# Interface mutations in a nanobody directed at 4a-hydroxytetrahydrobiopterin dehydratase

The target is a 4a-hydroxytetrahydrobiopterin dehydratase from Cyanophyceae, possibly a single domain of it.

Target sequence: MVLANKANSSPEDIGANLTPDEIKDSLGVLTGWDLVDGHHLHKAWTFQDFSSALDWVSHAGAICEKQGHHADFKLGWGYAEAITYTHQSEGLTRADIALATELDSIEGVDMS

Starting nanobody (VHH): EVQLVESGGGLVQAGGSLRLSCVASGINVSSNIMAWYRQPPGNERDWVATIGRRYKTYADSVKGRFTVSRDNAKNTLYLQMNSLEPEDTATYYCWDYANKIWGQGTLVTVSS

Folding the sequences together gives this model.
Amino acid sequence: MVLANKANSSPEDIGANLTPDEIKDSLGVLTGWDLVDGHHLHKAWTFQDFSSALDWVSHAGAICEKQGHHADFKLGWGYAEAITYTHQSEGLTRADIALATELDSIEGVDMS
Amino acid sequence: EVQLVESGGGLVQAGGSLRLSCVASGINVSSNIMAWYRQPPGNERDWVATIGRRYKTYADSVKGRFTVSRDNAKNTLYLQMNSLEPEDTATYYCWDYANKIWGQGTLVTVSS
């Protein structure tokens, strides 16, 4: 199920790697994401405990399923990390930026 | 048997508010990752919001206007819709990620 998804966002260039200028522009509007080896985006989050981090990763996983584009996650006591790139193109595409943007938009609930 | 039943739709003037309900049976809404989607007339279903145990995420088009929540005692998922616009006109559905089941939908019509 490679590239099996249609995102709800307006025009997308599935399969085309972002240019260095496009990556730079995207990183300028993303919060706390790093470009690693010119190949993938990486970000880490901290939490009070393991349970909170696990719930975050489960929620982030549902976002990946919705978008049809999946990050790799690391999960530990009080932290989670996400790593995203487009395996088919061995680099970054608009799908990676869309995913990173949505992961940044995850909020806590008031009634927990 | 898992069932989801949406209600609360209707006709509302632009700028108005409406609260949708999704009553669940066969699952506990408190423990599942659930979402609201909407299908505008003649269009595909669009994601609106996702809620998990501790976290929630909104589509950009509804941020600040819509609030997803739940009442665990009533086993009910809610969507509070404020500052409604004609483009919010759609049939609204709730979705349960774990069981991959939709409700039957409730129609919202926003008049200008």

The site spans helices and adjoining loops. It combines polar and charged target residues, including Asp55, His59 and Glu102, with hydrophobic ones such as Phe47, Trp56 and Ile106. The starting binder engages it mainly through CDR2, with support from CDR1, CDR3 and the framework. Numbering is sequential along each chain and follows no antibody scheme.

All structures and affinity changes are computational predictions, not measurements. Each variant is made from, and compared with, the incumbent, meaning the best design so far. Mutations always refer to the binder.

## 1. Y97W

Binder Tyr97, in CDR3, rests against target Ala62. With tryptophan here, predicted affinity decreases sharply, and the starting design remains the incumbent. No reliable pose emerges, so new contacts cannot be assigned, but the larger indole may fit poorly against the helix.

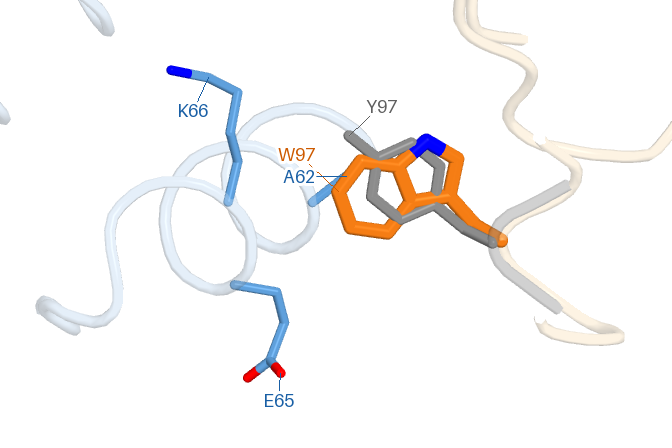
Y97W is overlaid on the incumbent's pose near target Ala62, Glu65 and Lys66, with the old side chain gray, the new one orange and target residues blue. Each close-up shows one of several predicted models, with close polar atoms joined by dashes; the discussion ignores those that don't recur across predictions.

## 2. R54H+T57S

In CDR2, Arg54 forms a salt bridge with target Asp55 and hydrogen bonds with Ser51 and the Val109 backbone. Binder Thr57 hydrogen-bonds to target His59 and touches Ile63 and Ser105. The pair causes a large decrease in predicted affinity and is discarded. The binder's placement becomes uncertain. Histidine lacks arginine's reach and dependable charge, while serine lacks threonine's methyl group, and either loss could matter.

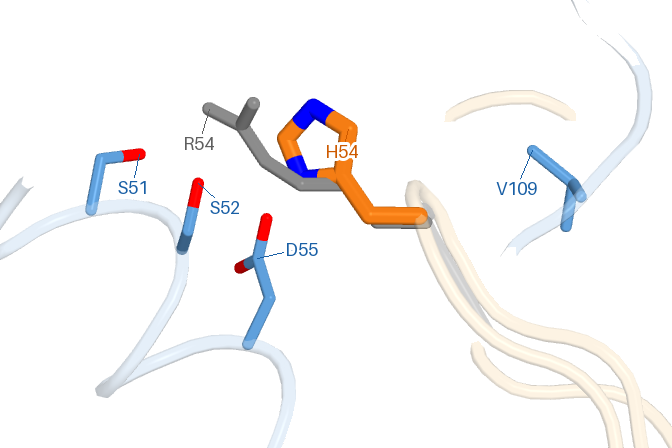
R54H is shown with target Ser51, Ser52, Asp55 and Val109.

## 3. I51L+R53Y

In CDR2, Ile51 touches target Val109, and Arg53 forms a salt bridge with target Asp55. Predicted affinity decreases steeply, so neither mutation is kept. The complex is poorly defined. Losing the charge pair is a plausible cause, although the altered branching at position 51 may contribute.

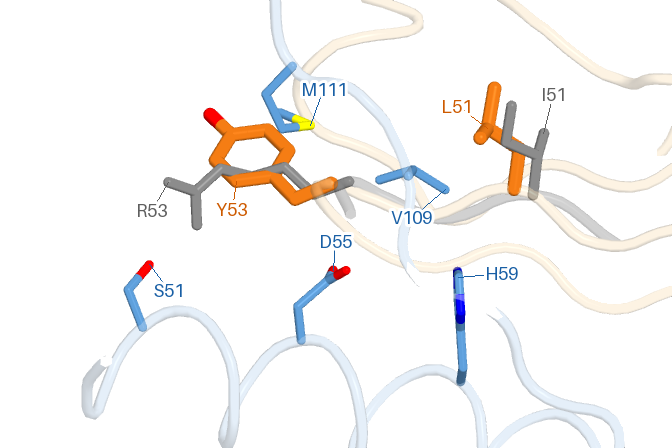
I51L+R53Y is shown with target Ser51, Asp55, His59, Val109 and Met111.

## 4. Y58E

Tyr58 of CDR2 lies against target Glu107. Glutamate brings a large decrease in predicted affinity and is rejected. No trustworthy pose is available, but replacing an aromatic surface with a carboxylate beside another carboxylate probably introduces repulsion.

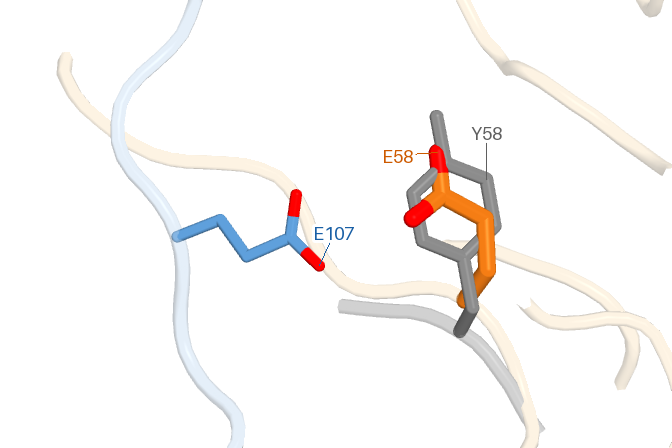
Y58E is overlaid on the incumbent's pose beside target Glu107.

## 5. R54N+Y55F

Binder Arg54 pairs with target Asp55. Its CDR2 neighbor Tyr55 sits among target Phe47, Asp55, Trp56, His59 and Ile106 and hydrogen-bonds to the Ser52 backbone. Predicted affinity decreases greatly, and the incumbent stands. The model cannot settle on a complex, and the loss of arginine's charge cannot be separated from that of tyrosine's hydroxyl.

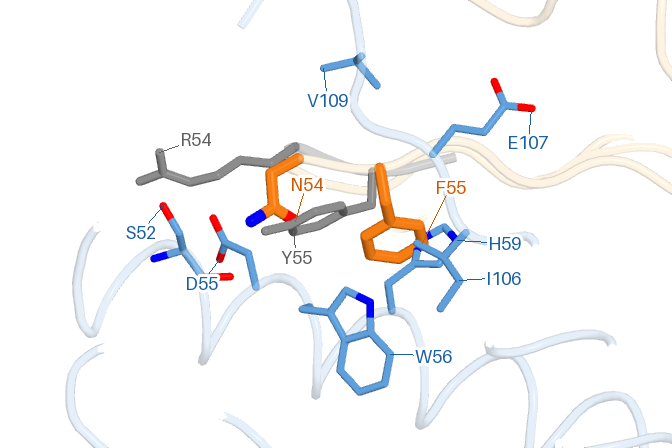
R54N+Y55F is overlaid on the incumbent's pose near target Ser52, Asp55, Trp56 and His59.

## 6. G52K

Gly52 of CDR2 only grazes target His59 and Val109. Lysine decreases predicted affinity sharply and is not retained. Its contacts cannot be read with confidence, but a long, charged side chain may be costly to bury here.

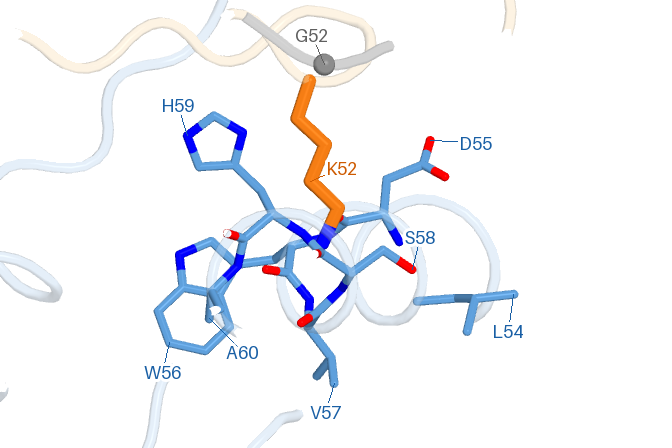
G52K is overlaid on the incumbent's pose beside target residues Leu54 through Ala60.

## 7. I51Q

Binder Ile51 makes a hydrophobic contact with target Val109. A large decrease in predicted affinity follows, leaving the incumbent unchanged. No dependable binding mode is found. Polar glutamine may disturb the nonpolar packing that supports CDR2.

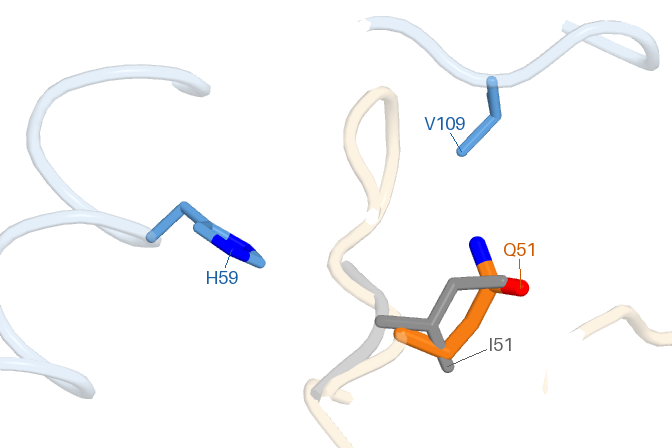
I51Q is overlaid on the incumbent's pose near target His59 and Val109.

## 8. Y55W

Binder Tyr55 occupies the pocket lined by target Phe47, Trp56, His59 and Ile106. Predicted affinity decreases steeply with tryptophan, which is dropped. The resulting pose is unreliable, but the outcome suggests that the pocket cannot readily hold a fused double ring.

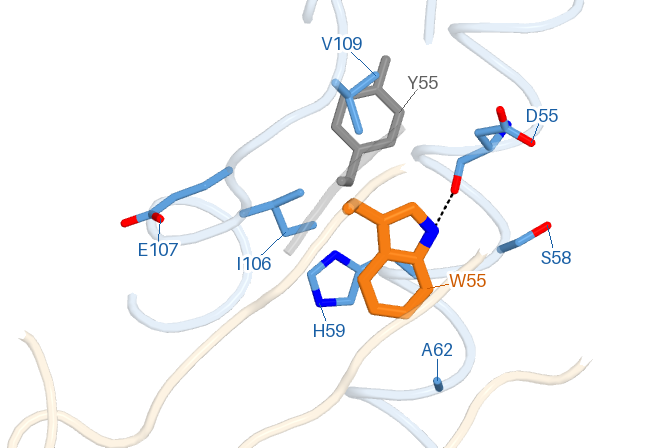
Y55W is shown with target Asp55, His59, Ile106 and Val109.

## 9. G52F

Binder Gly52, lacking a side chain, makes only marginal contact with target His59 and Val109. Predicted affinity increases, and G52F joins the incumbent.

The new ring packs against target Asp55, Ser58 and His59. Binder Arg54 gains a hydrogen bond to the target Gly108 backbone, and binder Tyr55 now reaches target Gly108 and Val109. In exchange, Arg54 loses its hydrogen bond to target Ser51 and its packing against Ser52, while binder Ile51 leaves target Val109. A flat, uncharged ring probably covers the helix without the burial cost of lysine.

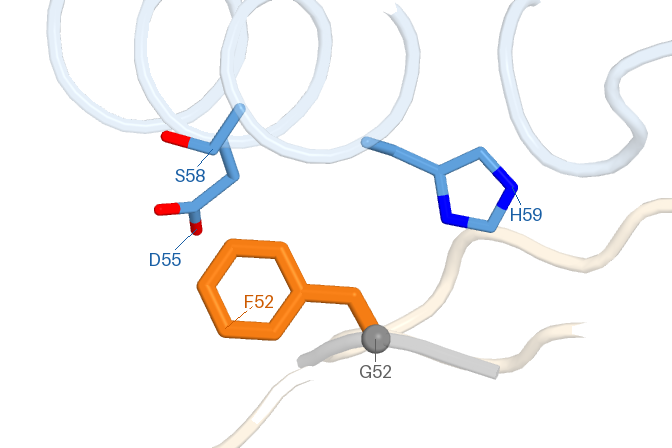
G52F is shown with target Asp55, Ser58 and His59.

## 10. I33G+Y55N

Ile33 of CDR1 contacts target Ser58 and Ala62, while binder Tyr55 fills the pocket beside target Trp56. Together the mutations greatly decrease predicted affinity, and both are set aside. The geometry becomes uncertain. Each removes considerable nonpolar surface, so either could be responsible.

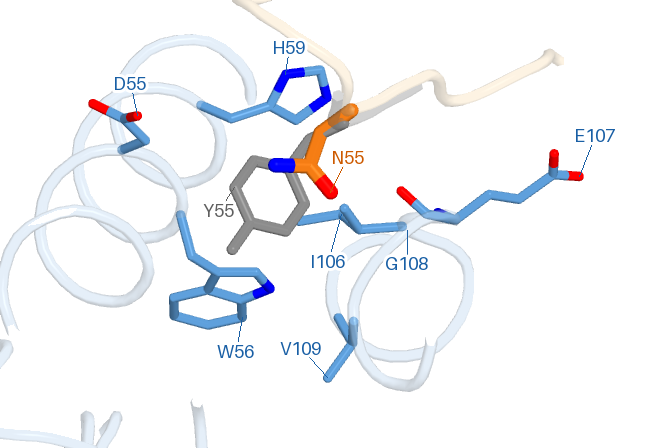
Y55N is overlaid on the incumbent's pose near target Asp55, Trp56, His59 and Ile106.

## 11. R53K+Y55F

In the incumbent, Arg53 lies against target Asp55, and Tyr55 still hydrogen-bonds to the target Ser52 backbone. The result is an increase in predicted affinity, and both mutations are carried forward with G52F.

Lys53 keeps the contact with target Asp55, and Phe55 preserves the ring's packing without the hydrogen bond. Binder Arg54 gains a hydrogen bond to target Ser52. Neither mutation can be credited alone, but the hydroxyl appears dispensable. This casts suspicion on R54N in variant 5, although that background differs.

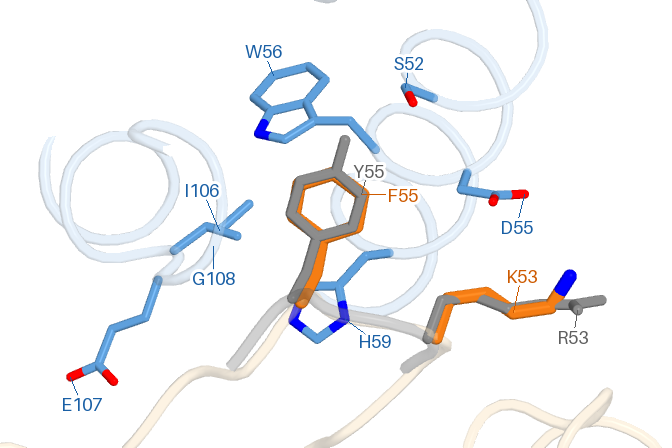
R53K+Y55F is shown with target Ser52, Asp55, Trp56, His59 and Ile106.

## 12. T57V+Y58G

Binder Thr57 hydrogen-bonds to target His59 and touches Ile63 and Glu102, while binder Tyr58 covers target Glu107. Predicted affinity decreases sharply, and the pair is rejected. No convincing complex is obtained. Valine cannot make the side-chain hydrogen bond and glycine removes the ring, so both may contribute.

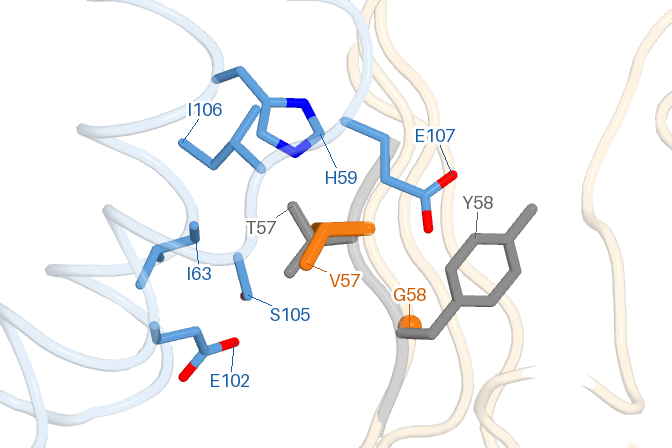
T57V+Y58G is overlaid on the incumbent's pose near target His59, Ile63, Glu102 and Glu107.

## 13. F55Q+K56R

Binder Phe55 fills the hydrophobic pocket, and Lys56, also in CDR2, shares a backbone-to-backbone hydrogen bond with target Glu107. There is a large decrease in predicted affinity, so the incumbent stays. The pose is unresolved. Loss of the ring is the likelier cause, since arginine can offer the same backbone bond.

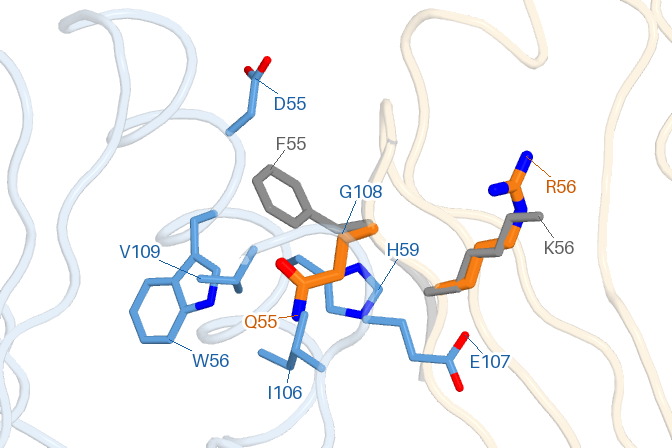
F55Q+K56R is overlaid on the incumbent's pose near target Trp56, His59, Ile106 and Glu107.

## 14. K56R

Binder Lys56 engages target Glu107 through its backbone. Predicted affinity is essentially unchanged, and the incumbent keeps lysine. Arg56 makes the same bond, as expected for a main-chain interaction. This points to F55Q as the damaging mutation in variant 13.

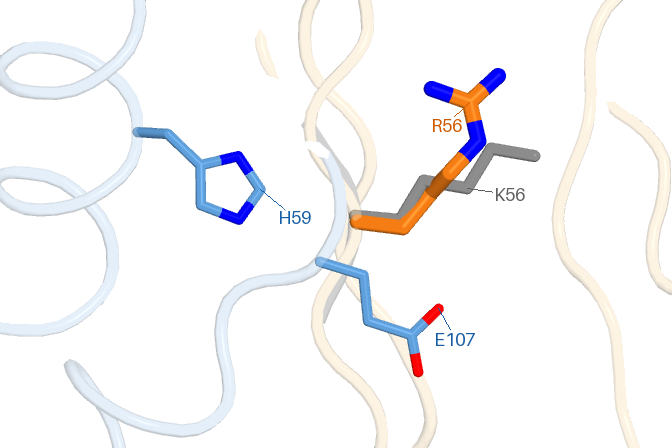
K56R is shown with target His59 and Glu107.

## 15. T57N

Binder Thr57 hydrogen-bonds to target His59 and lies against Ile63 and Glu102. Asparagine increases predicted affinity and enters the incumbent. Asn57 hydrogen-bonds to both target His59 and Glu102, and it packs against Ile106 in place of Ile63. Its amide probably bridges polar partners that threonine's shorter side chain cannot span.

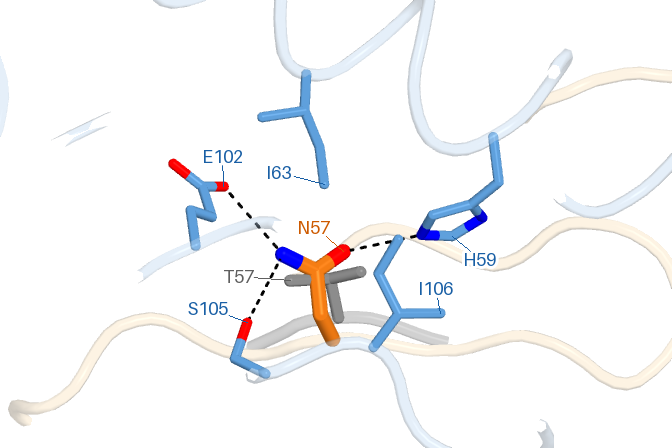
T57N is shown with target His59, Ile63, Glu102, Ser105 and Ile106.

## 16. F55R+K56T

Binder Phe55 nestles against target Phe47, Trp56 and Ile106, while the binder's Lys56 backbone bonds to target Glu107. Predicted affinity decreases steeply, and neither mutation is adopted. The binder cannot be placed reliably. Burying a charge in the pocket is probably unfavorable, though β-branched threonine could also alter the loop.

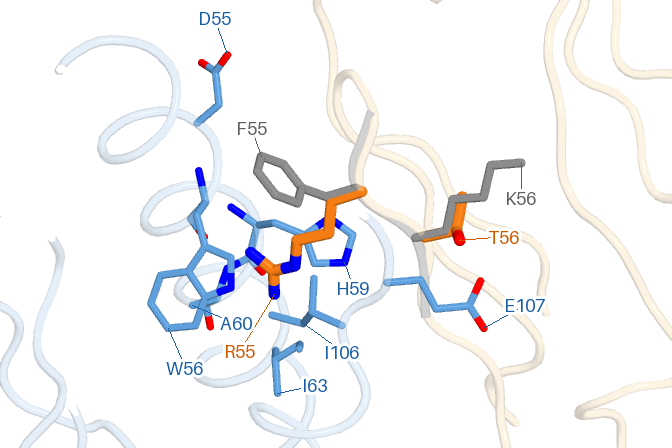
F55R+K56T is overlaid on the incumbent's pose near target Trp56, His59, Ile106 and Glu107.

## 17. K53N

In the current incumbent, Lys53 both packs against target Asp55 and forms a salt bridge with it. Predicted affinity decreases, so lysine stays. Asn53 makes a hydrogen bond to the same aspartate, and binder Phe52 loses contact with target His59. A short, neutral amide appears to be an incomplete substitute for the charge pair.

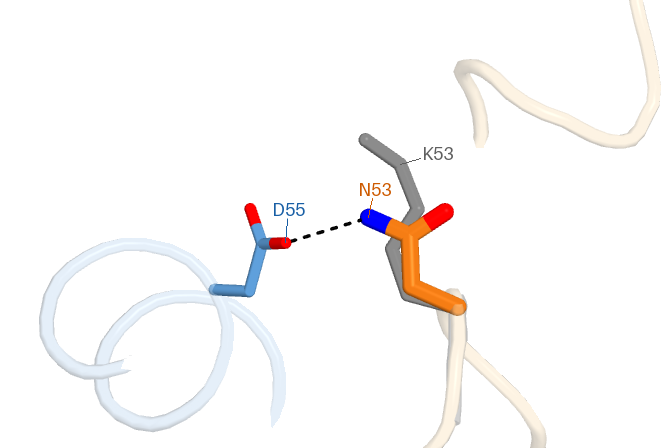
K53N is shown with target Asp55.

## Final design and target preferences

The best design carries G52F+R53K+Y55F+T57N. Its predicted affinity is far higher than that of the starting nanobody, and its interface is modelled with confidence.

Final sequence: EVQLVESGGGLVQAGGSLRLSCVASGINVSSNIMAWYRQPPGNERDWVATIFKRFKNYADSVKGRFTVSRDNAKNTLYLQMNSLEPEDTATYYCWDYANKIWGQGTLVTVSS

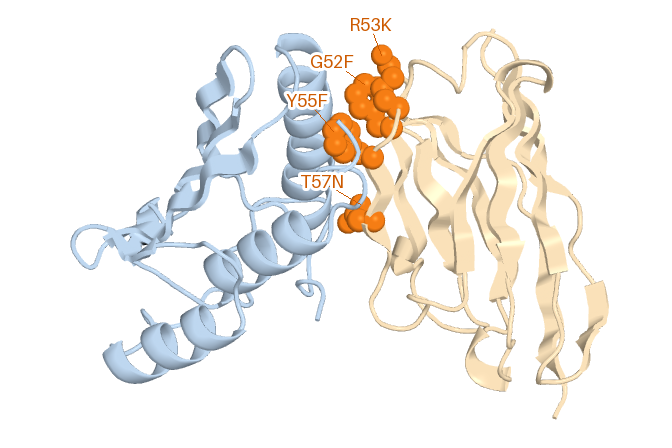
The final complex is shown with the target pale blue, the binder pale orange and the side chains that differ from the start as orange spheres.

The predictions favor an interface carried by CDR2, with aromatic rings at binder positions 52 and 55. Phe52 covers the target helix at Asp55, Ser58 and His59, while Phe55 fills the pocket formed by target Phe47, Trp56, Ile106 and their neighbors. Around these rings, they favor a positive residue at 53 facing target Asp55 and an amide at 57 linking target His59 and Glu102. Position 56 contacts the target through its backbone and accepts lysine or arginine.

They also favor retaining binder Ile51, Tyr58 and Tyr97, although few alternatives are sampled. The case for keeping binder Ile33 and Arg54 is weaker, because each changes only alongside another mutation.

The predictions argue against lysine at 52, glutamine at 51, tryptophan at 55 or 97, loss of the charge at 53, and an acidic residue at 58 beside target Glu107. Polar or charged replacements for the ring at 55 also appear unfavorable, on the evidence of paired mutations.